The binder, an antibody Fv, covered a patch of the ferrous iron uptake protein FeoA from Eubacteriales. This surface comprised a helix bearing two methionines, the loop after it, and a neighboring stretch that presented a lysine and a tyrosine.

Target: MKTLKDVKPGQSAVVDKVLVTGTAKGRLMAMGVLKGATIGVVKVAPLGDPIEVQIKGYNLSFRKSEAEQIMVL

Starting design: VH: EVQLVQSGAEVKKPGSSVKVSCKASGGSSENNMDSWVRQAPGQGLEWMGAIFPNYGVPNYAQKFQGRVTITADESTSTAYMELSSLRSEDTAVYYCARSVDNPVVLDYWGQGTLVTVSS VL: NFMLTQPHSVSESPGKTVTISCTRSSGSITSSYVQWYQQRPGSAPTTVIYENNKRPSGVPDRFSGSIDSSSNSASLTISGLKTEDEADYYCQSFDTESIAAIFGGGTKLTVL

Predicted complex (target, then binder):
Amino acid sequence: MKTLKDVKPGQSAVVDKVLVTGTAKGRLMAMGVLKGATIGVVKVAPLGDPIEVQIKGYNLSFRKSEAEQIMVL
Amino acid sequence: EVQLVQSGAEVKKPGSSVKVSCKASGGSSENNMDSWVRQAPGQGLEWMGAIFPNYGVPNYAQKFQGRVTITADESTSTAYMELSSLRSEDTAVYYCARSVDNPVVLDYWGQGTLVTVSS
Amino acid sequence: NFMLTQPHSVSESPGKTVTISCTRSSGSITSSYVQWYQQRPGSAPTTVIYENNKRPSGVPDRFSGSIDSSSNSASLTISGLKTEDEADYYCQSFDTESIAAIFGGGTKLTVL
Repeated sequence: MKTLKDVKPGQSAVVDKVLVTGTAKGRLMAMGVLKGATIGVVKVAPLGDPIEVQIKGYNLSFRKSEAEQIMVL
Repeated sequence: EVQLVQSGAEVKKPGSSVKVSCKASGGSSENNMDSWVRQAPGQGLEWMGAIFPNYGVPNYAQKFQGRVTITADESTSTAYMELSSLRSEDTAVYYCARSVDNPVVLDYWGQGTLVTVSS
Repeated sequence: NFMLTQPHSVSESPGKTVTISCTRSSGSITSSYVQWYQQRPGSAPTTVIYENNKRPSGVPDRFSGSIDSSSNSASLTISGLKTEDEADYYCQSFDTESIAAIFGGGTKLTVL
């Protein structure tokens, strides 16, 4: 299972689905983490957390645990 | 080319509830998001919440949490906003708006529904 | 939530250029896209600028949007003003912390 955590800095991936449910899922979707969206990984902090991405033209920071919940193609 | 058509104006008493509908036609996407925005007389726009109709996942503004319920019926392409415990301050035009690509962008707007709350 | 502050009103003569500002109170204006909506009296809003500076199909190129990170603001610029441009204009951004759309207070544009 490939997730956003597995995408290297400078690379992009296409969202397949979000694994969390409830309000966490709603939060991610409202920020543009939707099936078919392209997420680019900008940088990863030295300890692997947080992960800075670009989606829909703005930057977001994800915890490693959140990135593990975003499946990519 | 998306059109959003809302239900007609309503007059309500304080303490009651109102349910406004928004029927979408044209355009098809599983990632559509429908927002509800209200505007009190002479005032600005206020976002109330949204739903992804194909997923049934709503989000609500903090101010309305507990009073607003947003639902969708995929089979009729219709979204609903229900506001309970109405007060005179809830007198407003209620708009639905649809995002088709980027959920932070309200691409299409309904014609608005006037809800008047009076004793 | 952050606030978006707009001038209450602006006016300018037909054929001239007007700029409407939208200043973000906390956090960076570049943290999320800014949209602009036009609302004529008695009508629903319509989108004139999205994603900072893009125009929907059918919106004339005399409408433009820009971001100024140094003043933490967005601007809507309307050149070649026409009387039909007389309307209320709202900026809007998104607060990713509260998962909410945030609207500016609106600006009444008068074309004299």

All structures and changes in binding were computed, not measured. Numbering runs sequentially along each chain rather than by an antibody scheme. Each trial was made on the parent, the best design up to that point.

## Trial 1: heavy-chain F52V

Set against the parent, the F52V variant was predicted to bind less well. Heavy-chain F52 had rested on target M29, A30 and L34. Valine was probably too short to cover that hydrophobic patch, though the variant could not be placed reliably.

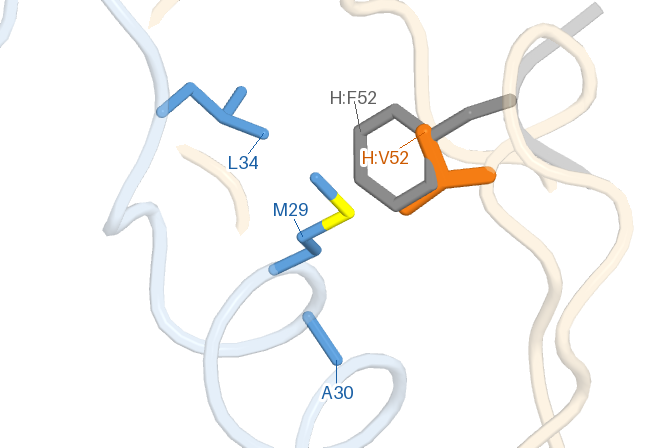
Heavy-chain F52V beside target M29, A30 and L34, with the old side chain gray, the new one orange and the target's residues blue. Only one of the repeated predictions is pictured each time, with dashes for its possible hydrogen bonds; the text counts only contacts that most of the models share.

## Trial 2: heavy-chain F52V/P103S

With F52V/P103S, binding was expected to decrease sharply. Heavy-chain P103 had lain against target A30, G32 and L34. No dependable model emerged, but the drop exceeded that for F52V alone, suggesting that polar, flexible serine replaced the proline ring poorly.

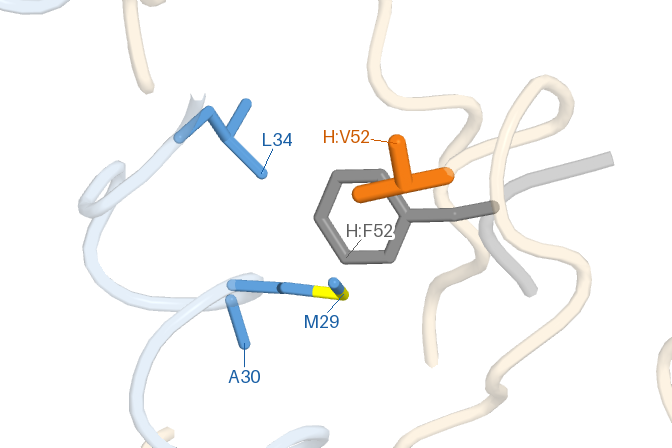
Heavy-chain F52V with target M29, A30 and L34.

## Trial 3: heavy-chain N31Y

Under N31Y, predicted affinity went down. Heavy-chain N31 had touched target L34 and hydrogen-bonded to the backbone of target K35. Tyrosine's placement was uncertain, but it may have been too long to keep that bond.

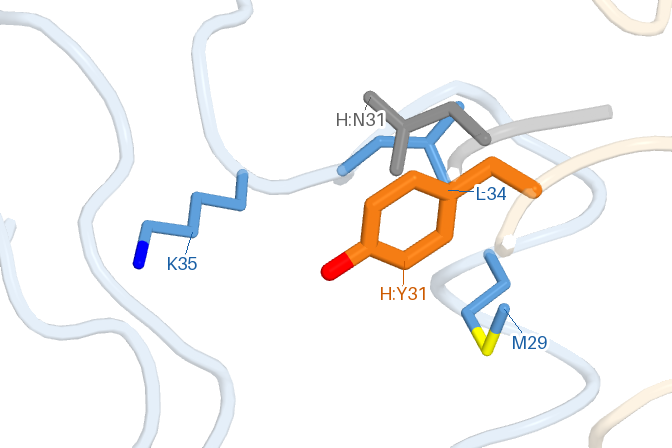
Heavy-chain N31Y with target M29, L34 and K35.

## Trial 4: light-chain S32N/T96I

The prediction for S32N/T96I was better binding, and the pair was carried forward. Both old side chains had only grazed the target. Now light-chain N32 and Y33 met target Y58, while light-chain I96 settled against target M31 and L60. Isoleucine plausibly suited those nonpolar neighbors, but neither swap was tested alone.

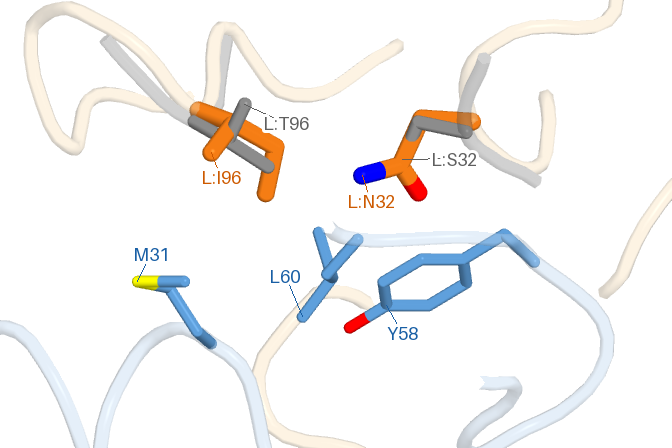
Light-chain S32N/T96I with target M31, Y58 and L60.

## Trial 5: heavy-chain P103Y / light-chain I99E

The P103Y/I99E variant's modelled affinity was far lower than the parent's, and its bound position was unclear. Tyrosine may have crowded the proline's site at target A30, G32 and L34. Glutamate brought a charge where light-chain I99 had made nonpolar contact with target R27 and M31. Either could have been responsible.

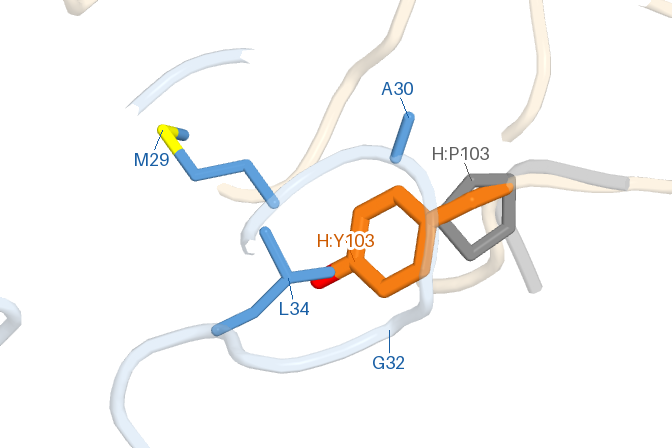
Heavy-chain P103Y, laid onto the parent's pose, with target M29, A30, G32 and L34.

## Trial 6: light-chain Y33F

The Y33F variant was indistinguishable from the parent in predicted binding and was not kept. Phenylalanine stayed against target K56 and G57 but lost the contact with target Y58 and the hydrogen bond to the K56 backbone. The hydroxyl seemed dispensable.

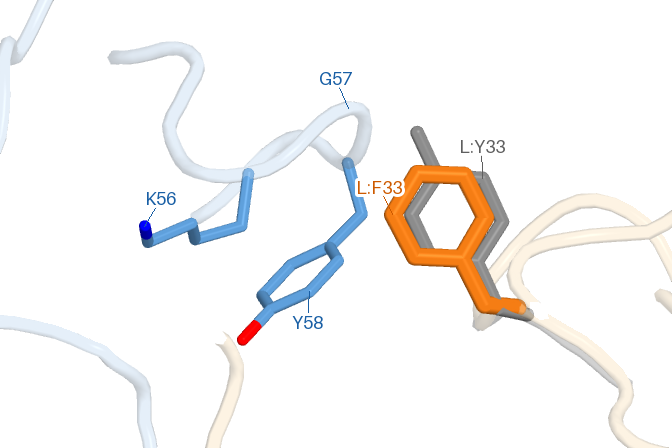
Light-chain Y33F with target K56, G57 and Y58.

## Trial 7: light-chain Y33P

With Y33P, binding was expected to stay level, so the parent remained. Proline gave up target K56 and G57 and touched only target Y58. Apparently even the aromatic ring was optional here.

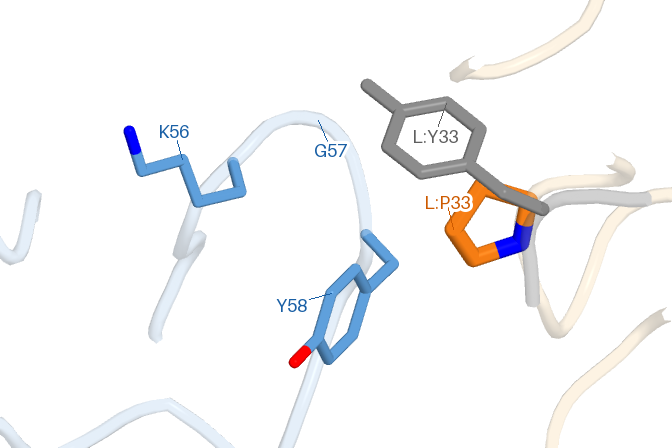
Light-chain Y33P with target K56, G57 and Y58.

## Trial 8: heavy-chain N102F

Under N102F, computed affinity held steady, and the swap was set aside. Phenylalanine kept asparagine's contact with target K56 and added target Y58. Meanwhile, the salt bridge to K56 passed from heavy-chain D101 to light-chain E51, and heavy-chain N59 lost its hydrogen bond to target G26. Gains and losses may have cancelled.

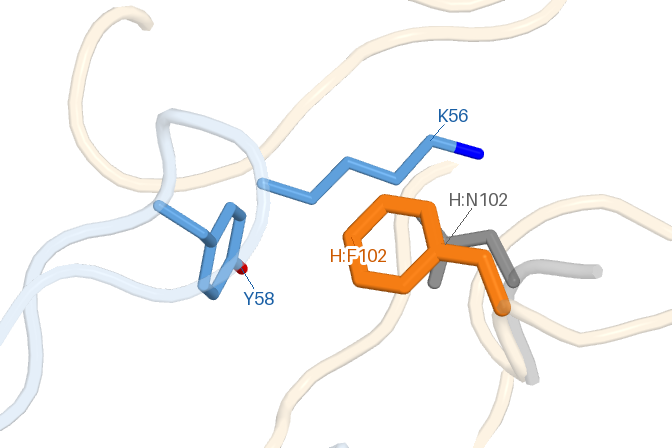
Heavy-chain N102F with target K56 and Y58.

## Trial 9: heavy-chain N54T / light-chain Y33F

For N54T/Y33F, the forecast was better binding, and this variant became the parent. Light-chain F33 lay against target K56, G57 and Y58 without tyrosine's hydrogen bond. Since Y33F alone had been neutral, the gain presumably came from N54T or the combination. The contacts did not explain it, as neither residue at heavy-chain 54 consistently reached the target.

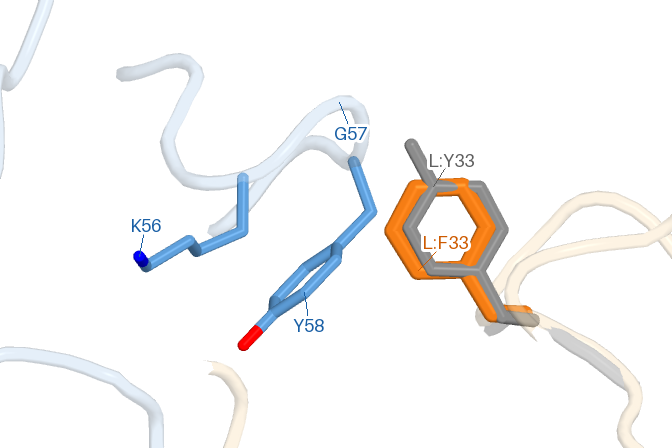
Light-chain Y33F with target K56, G57 and Y58.

## Trial 10: heavy-chain N102S / light-chain S31M

The N102S/S31M variant's predicted affinity was lower than the parent's. Serine at heavy-chain 102 lost touch with target K56, while methionine at light-chain 31 only brushed target Y58 and N59. Light-chain N32 and F33 also came away from Y58, and the K56 salt bridge again moved to light-chain E51. Thinner coverage of both target residues may explain the decline.

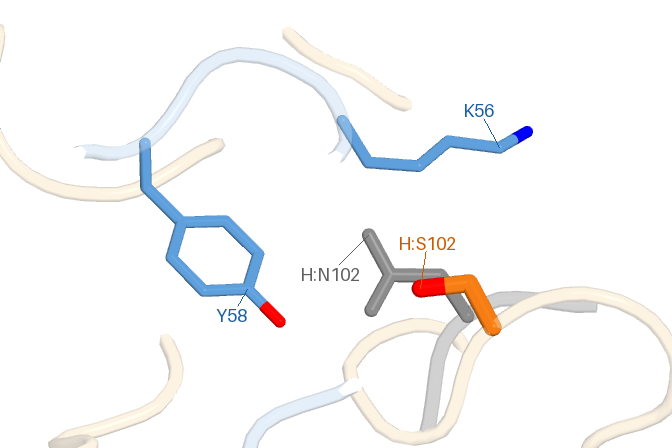
Heavy-chain N102S with target K56 and Y58.

## Trial 11: heavy-chain E30I / light-chain F33Y

Compared with the parent, E30I/F33Y was inferior in modelled binding. Isoleucine sat closer to target K35 than glutamate had, but removed a negative charge near that lysine. Tyrosine regained its bond to the target K56 backbone and lost target Y58. The earlier tolerance at light-chain 33 made E30I the likelier cause, though it was not isolated.

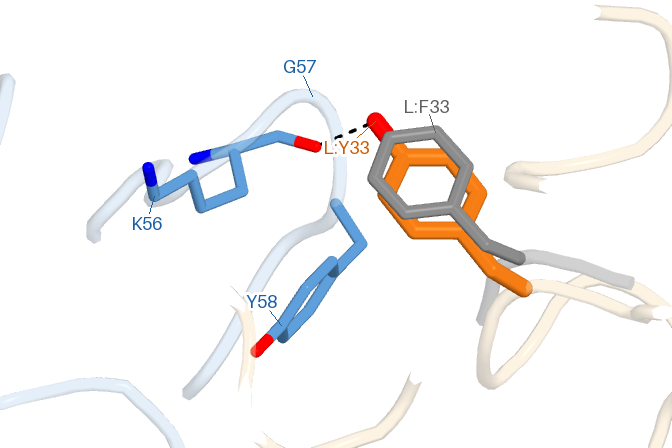
Light-chain F33Y with target K56, G57 and Y58.

## Trial 12: light-chain F33H/E97D

With F33H/E97D, binding was expected to match that of the parent, which was retained. Histidine kept the ring's contacts with target K56 and Y58 and added a hydrogen bond to the K56 backbone. Light-chain D97 lacked the backbone hydrogen bond that E97 had made to target R27, perhaps offsetting any gain.

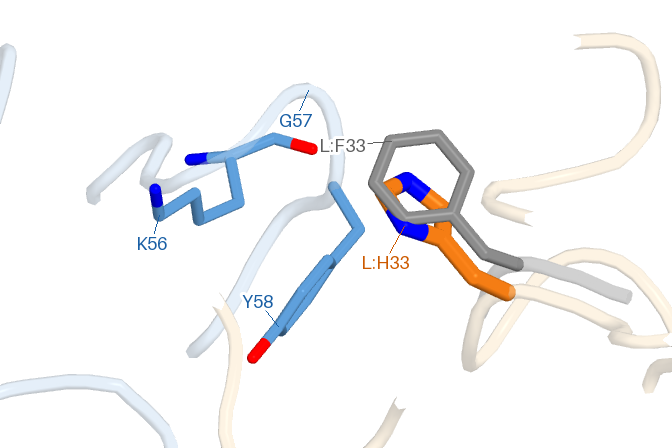
Light-chain F33H with target K56, G57 and Y58.

## Trial 13: heavy-chain F52Y/P103F

Under F52Y/P103F, predicted affinity fell steeply. Both positions lost target A30. Heavy-chain Y52 still met target M29 and L34, but heavy-chain F103 left L34 for target K56 and Y58, and the heavy-chain D101 salt bridge disappeared. The larger side chains apparently fitted poorly around the helix.

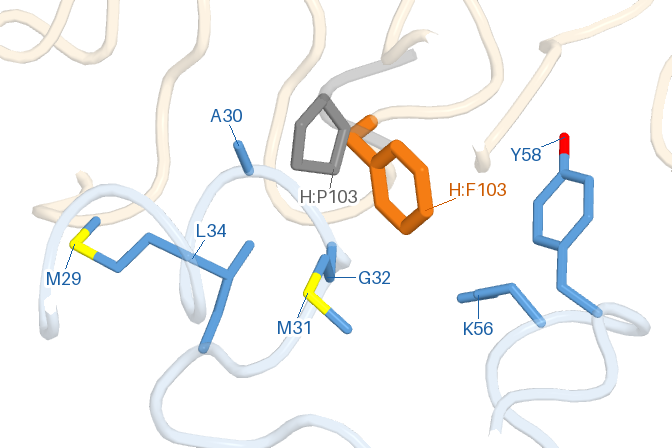
Heavy-chain P103F with target A30, G32, L34, K56 and Y58.

## Trial 14: heavy-chain Y55W/D101Y

The prediction for Y55W/D101Y was much worse binding. Tryptophan kept the old ring's contact with target M29 and added target K25. Tyrosine at heavy-chain 101 offered target K56 only a backbone hydrogen bond in place of a salt bridge. Losing that charge pair with no replacement was a plausible cause, though tryptophan's bulk could have contributed.

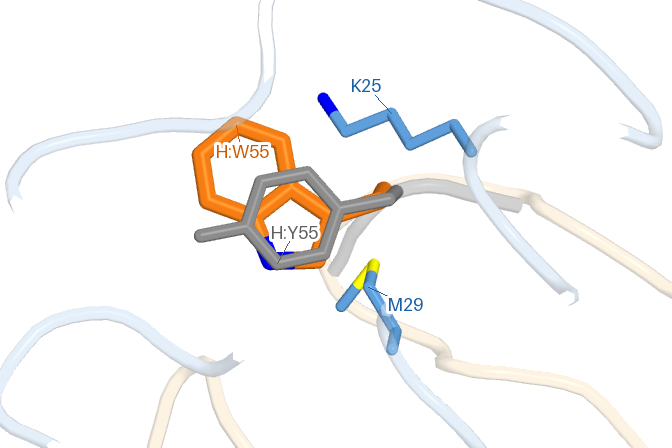
Heavy-chain Y55W with target K25 and M29.

## Trial 15: heavy-chain F52I

The F52I variant's computed affinity was far below the parent's, and no reliable bound structure was obtained. As with valine, hydrophobicity alone seemed insufficient: a branched side chain probably could not span target M29, A30 and L34 as the flat ring had.

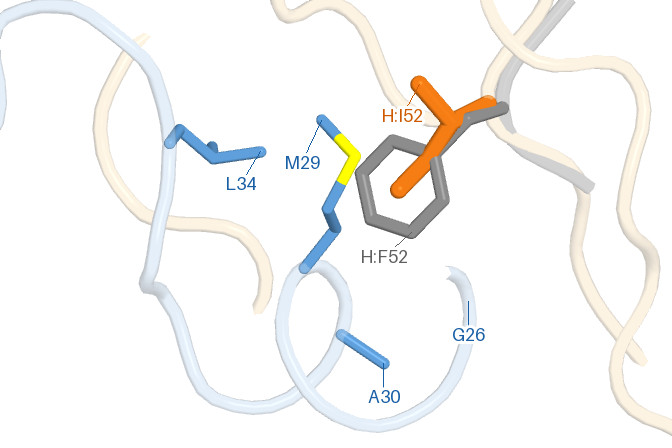
Heavy-chain F52I with target G26, M29, A30 and L34.

## Trial 16: heavy-chain V104H

Set against the parent, V104H was far superior in predicted binding and was carried forward. Valine had only skimmed target A30 and Y58. Histidine hydrogen-bonded to the A30 backbone and leaned on Y58, so a ring with a polar nitrogen seemed to serve both. Light-chain E51 also joined heavy-chain D101 in pairing with target K56, and light-chain I96 reached target Y58, although heavy-chain P103 lost target A30.

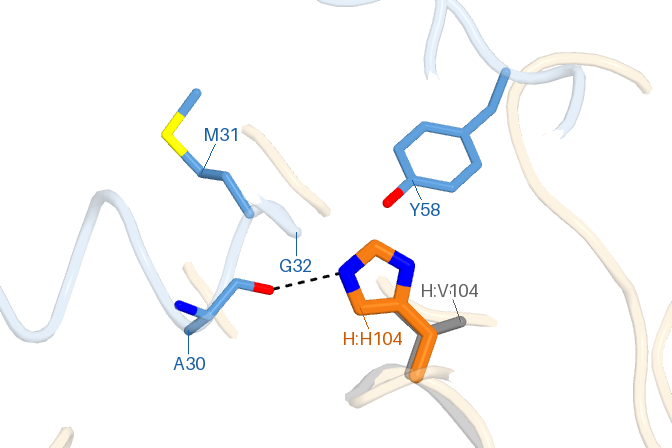
Heavy-chain V104H with target A30, M31, G32 and Y58.

## Trial 17: light-chain I96R/I99V

With I96R/I99V, binding was expected to decrease greatly. Arginine kept target L60 and bonded to the backbone of target N59, but gave up isoleucine's contacts with target M31 and Y58. The shorter valine no longer reached target A30. New polar contacts apparently did not repay the lost hydrophobic fit, although the swaps were not separated.

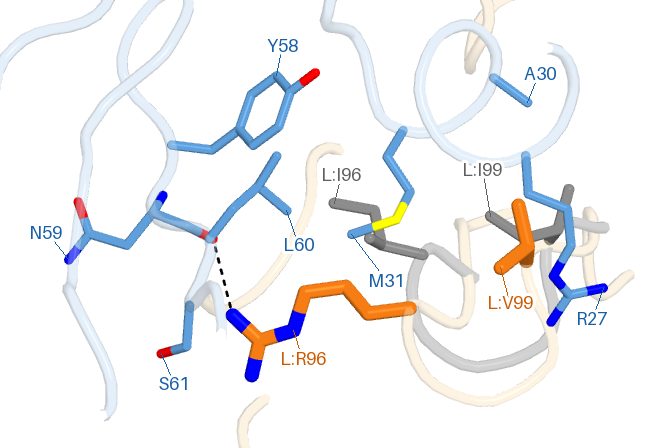
Light-chain I96R/I99V with target R27, A30, M31, Y58, N59 and L60.

## Trial 18: heavy-chain N31F / light-chain N32W

Under N31F/N32W, modelled affinity dropped sharply. Phenylalanine touched target L34, K35 and A37 but lost asparagine's hydrogen bond to the K35 backbone. Tryptophan kept target Y58 and added target M31. The result echoed heavy-chain N31Y, suggesting that the bond mattered more than added bulk, though tryptophan may have shared the blame.

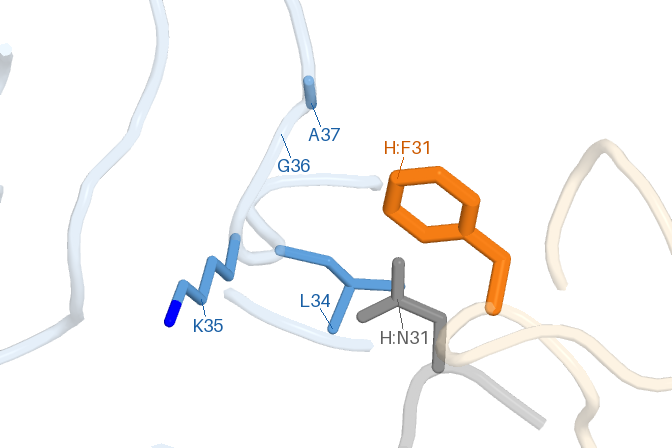
Heavy-chain N31F with target L34, K35, G36 and A37.

## The final design

The best design was the trial 16 variant, carrying heavy-chain N54T/V104H and light-chain S32N/Y33F/T96I. It was predicted to bind far better than the start, and its interface was modelled with confidence.

Final design: VH: EVQLVQSGAEVKKPGSSVKVSCKASGGSSENNMDSWVRQAPGQGLEWMGAIFPTYGVPNYAQKFQGRVTITADESTSTAYMELSSLRSEDTAVYYCARSVDNPHVLDYWGQGTLVTVSS VL: NFMLTQPHSVSESPGKTVTISCTRSSGSITSNFVQWYQQRPGSAPTTVIYENNKRPSGVPDRFSGSIDSSSNSASLTISGLKTEDEADYYCQSFDIESIAAIFGGGTKLTVL

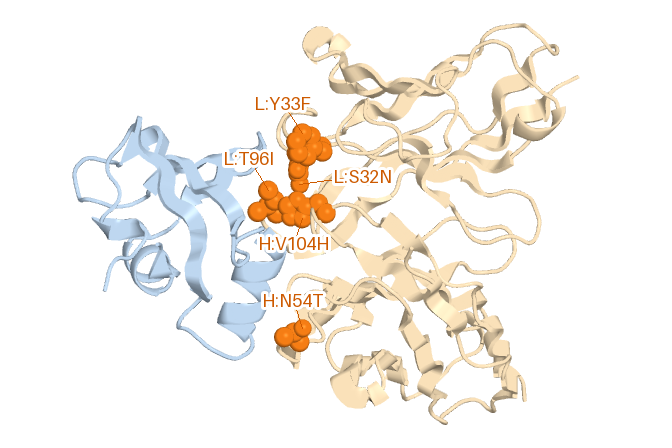
The whole final complex, with the target pale blue, the binder pale orange and the side chains that differ from the start as orange spheres.

## What the target wants

Around the target's helix and the following loop, the predictions favored a close fit: phenylalanine at heavy-chain 52, proline at heavy-chain 103, and isoleucines at light-chain 96 and 99. They also favored side chains that hydrogen-bonded to the target backbone, namely asparagine at heavy-chain 31 and especially histidine at heavy-chain 104.

In the preferred model, target K56 had acidic partners in heavy-chain D101 and light-chain E51, while light-chain N32 helped cover target Y58. Light-chain 33 accepted varied side chains, and heavy-chain 102 tolerated phenylalanine.

The predictions argued against branched aliphatic residues at heavy-chain 52 and aromatic ones at heavy-chain 31. On the weaker evidence of combined swaps, they also disfavored replacing heavy-chain P103, removing the acid at heavy-chain 30 or 101, and putting a charge at light-chain 96 or 99.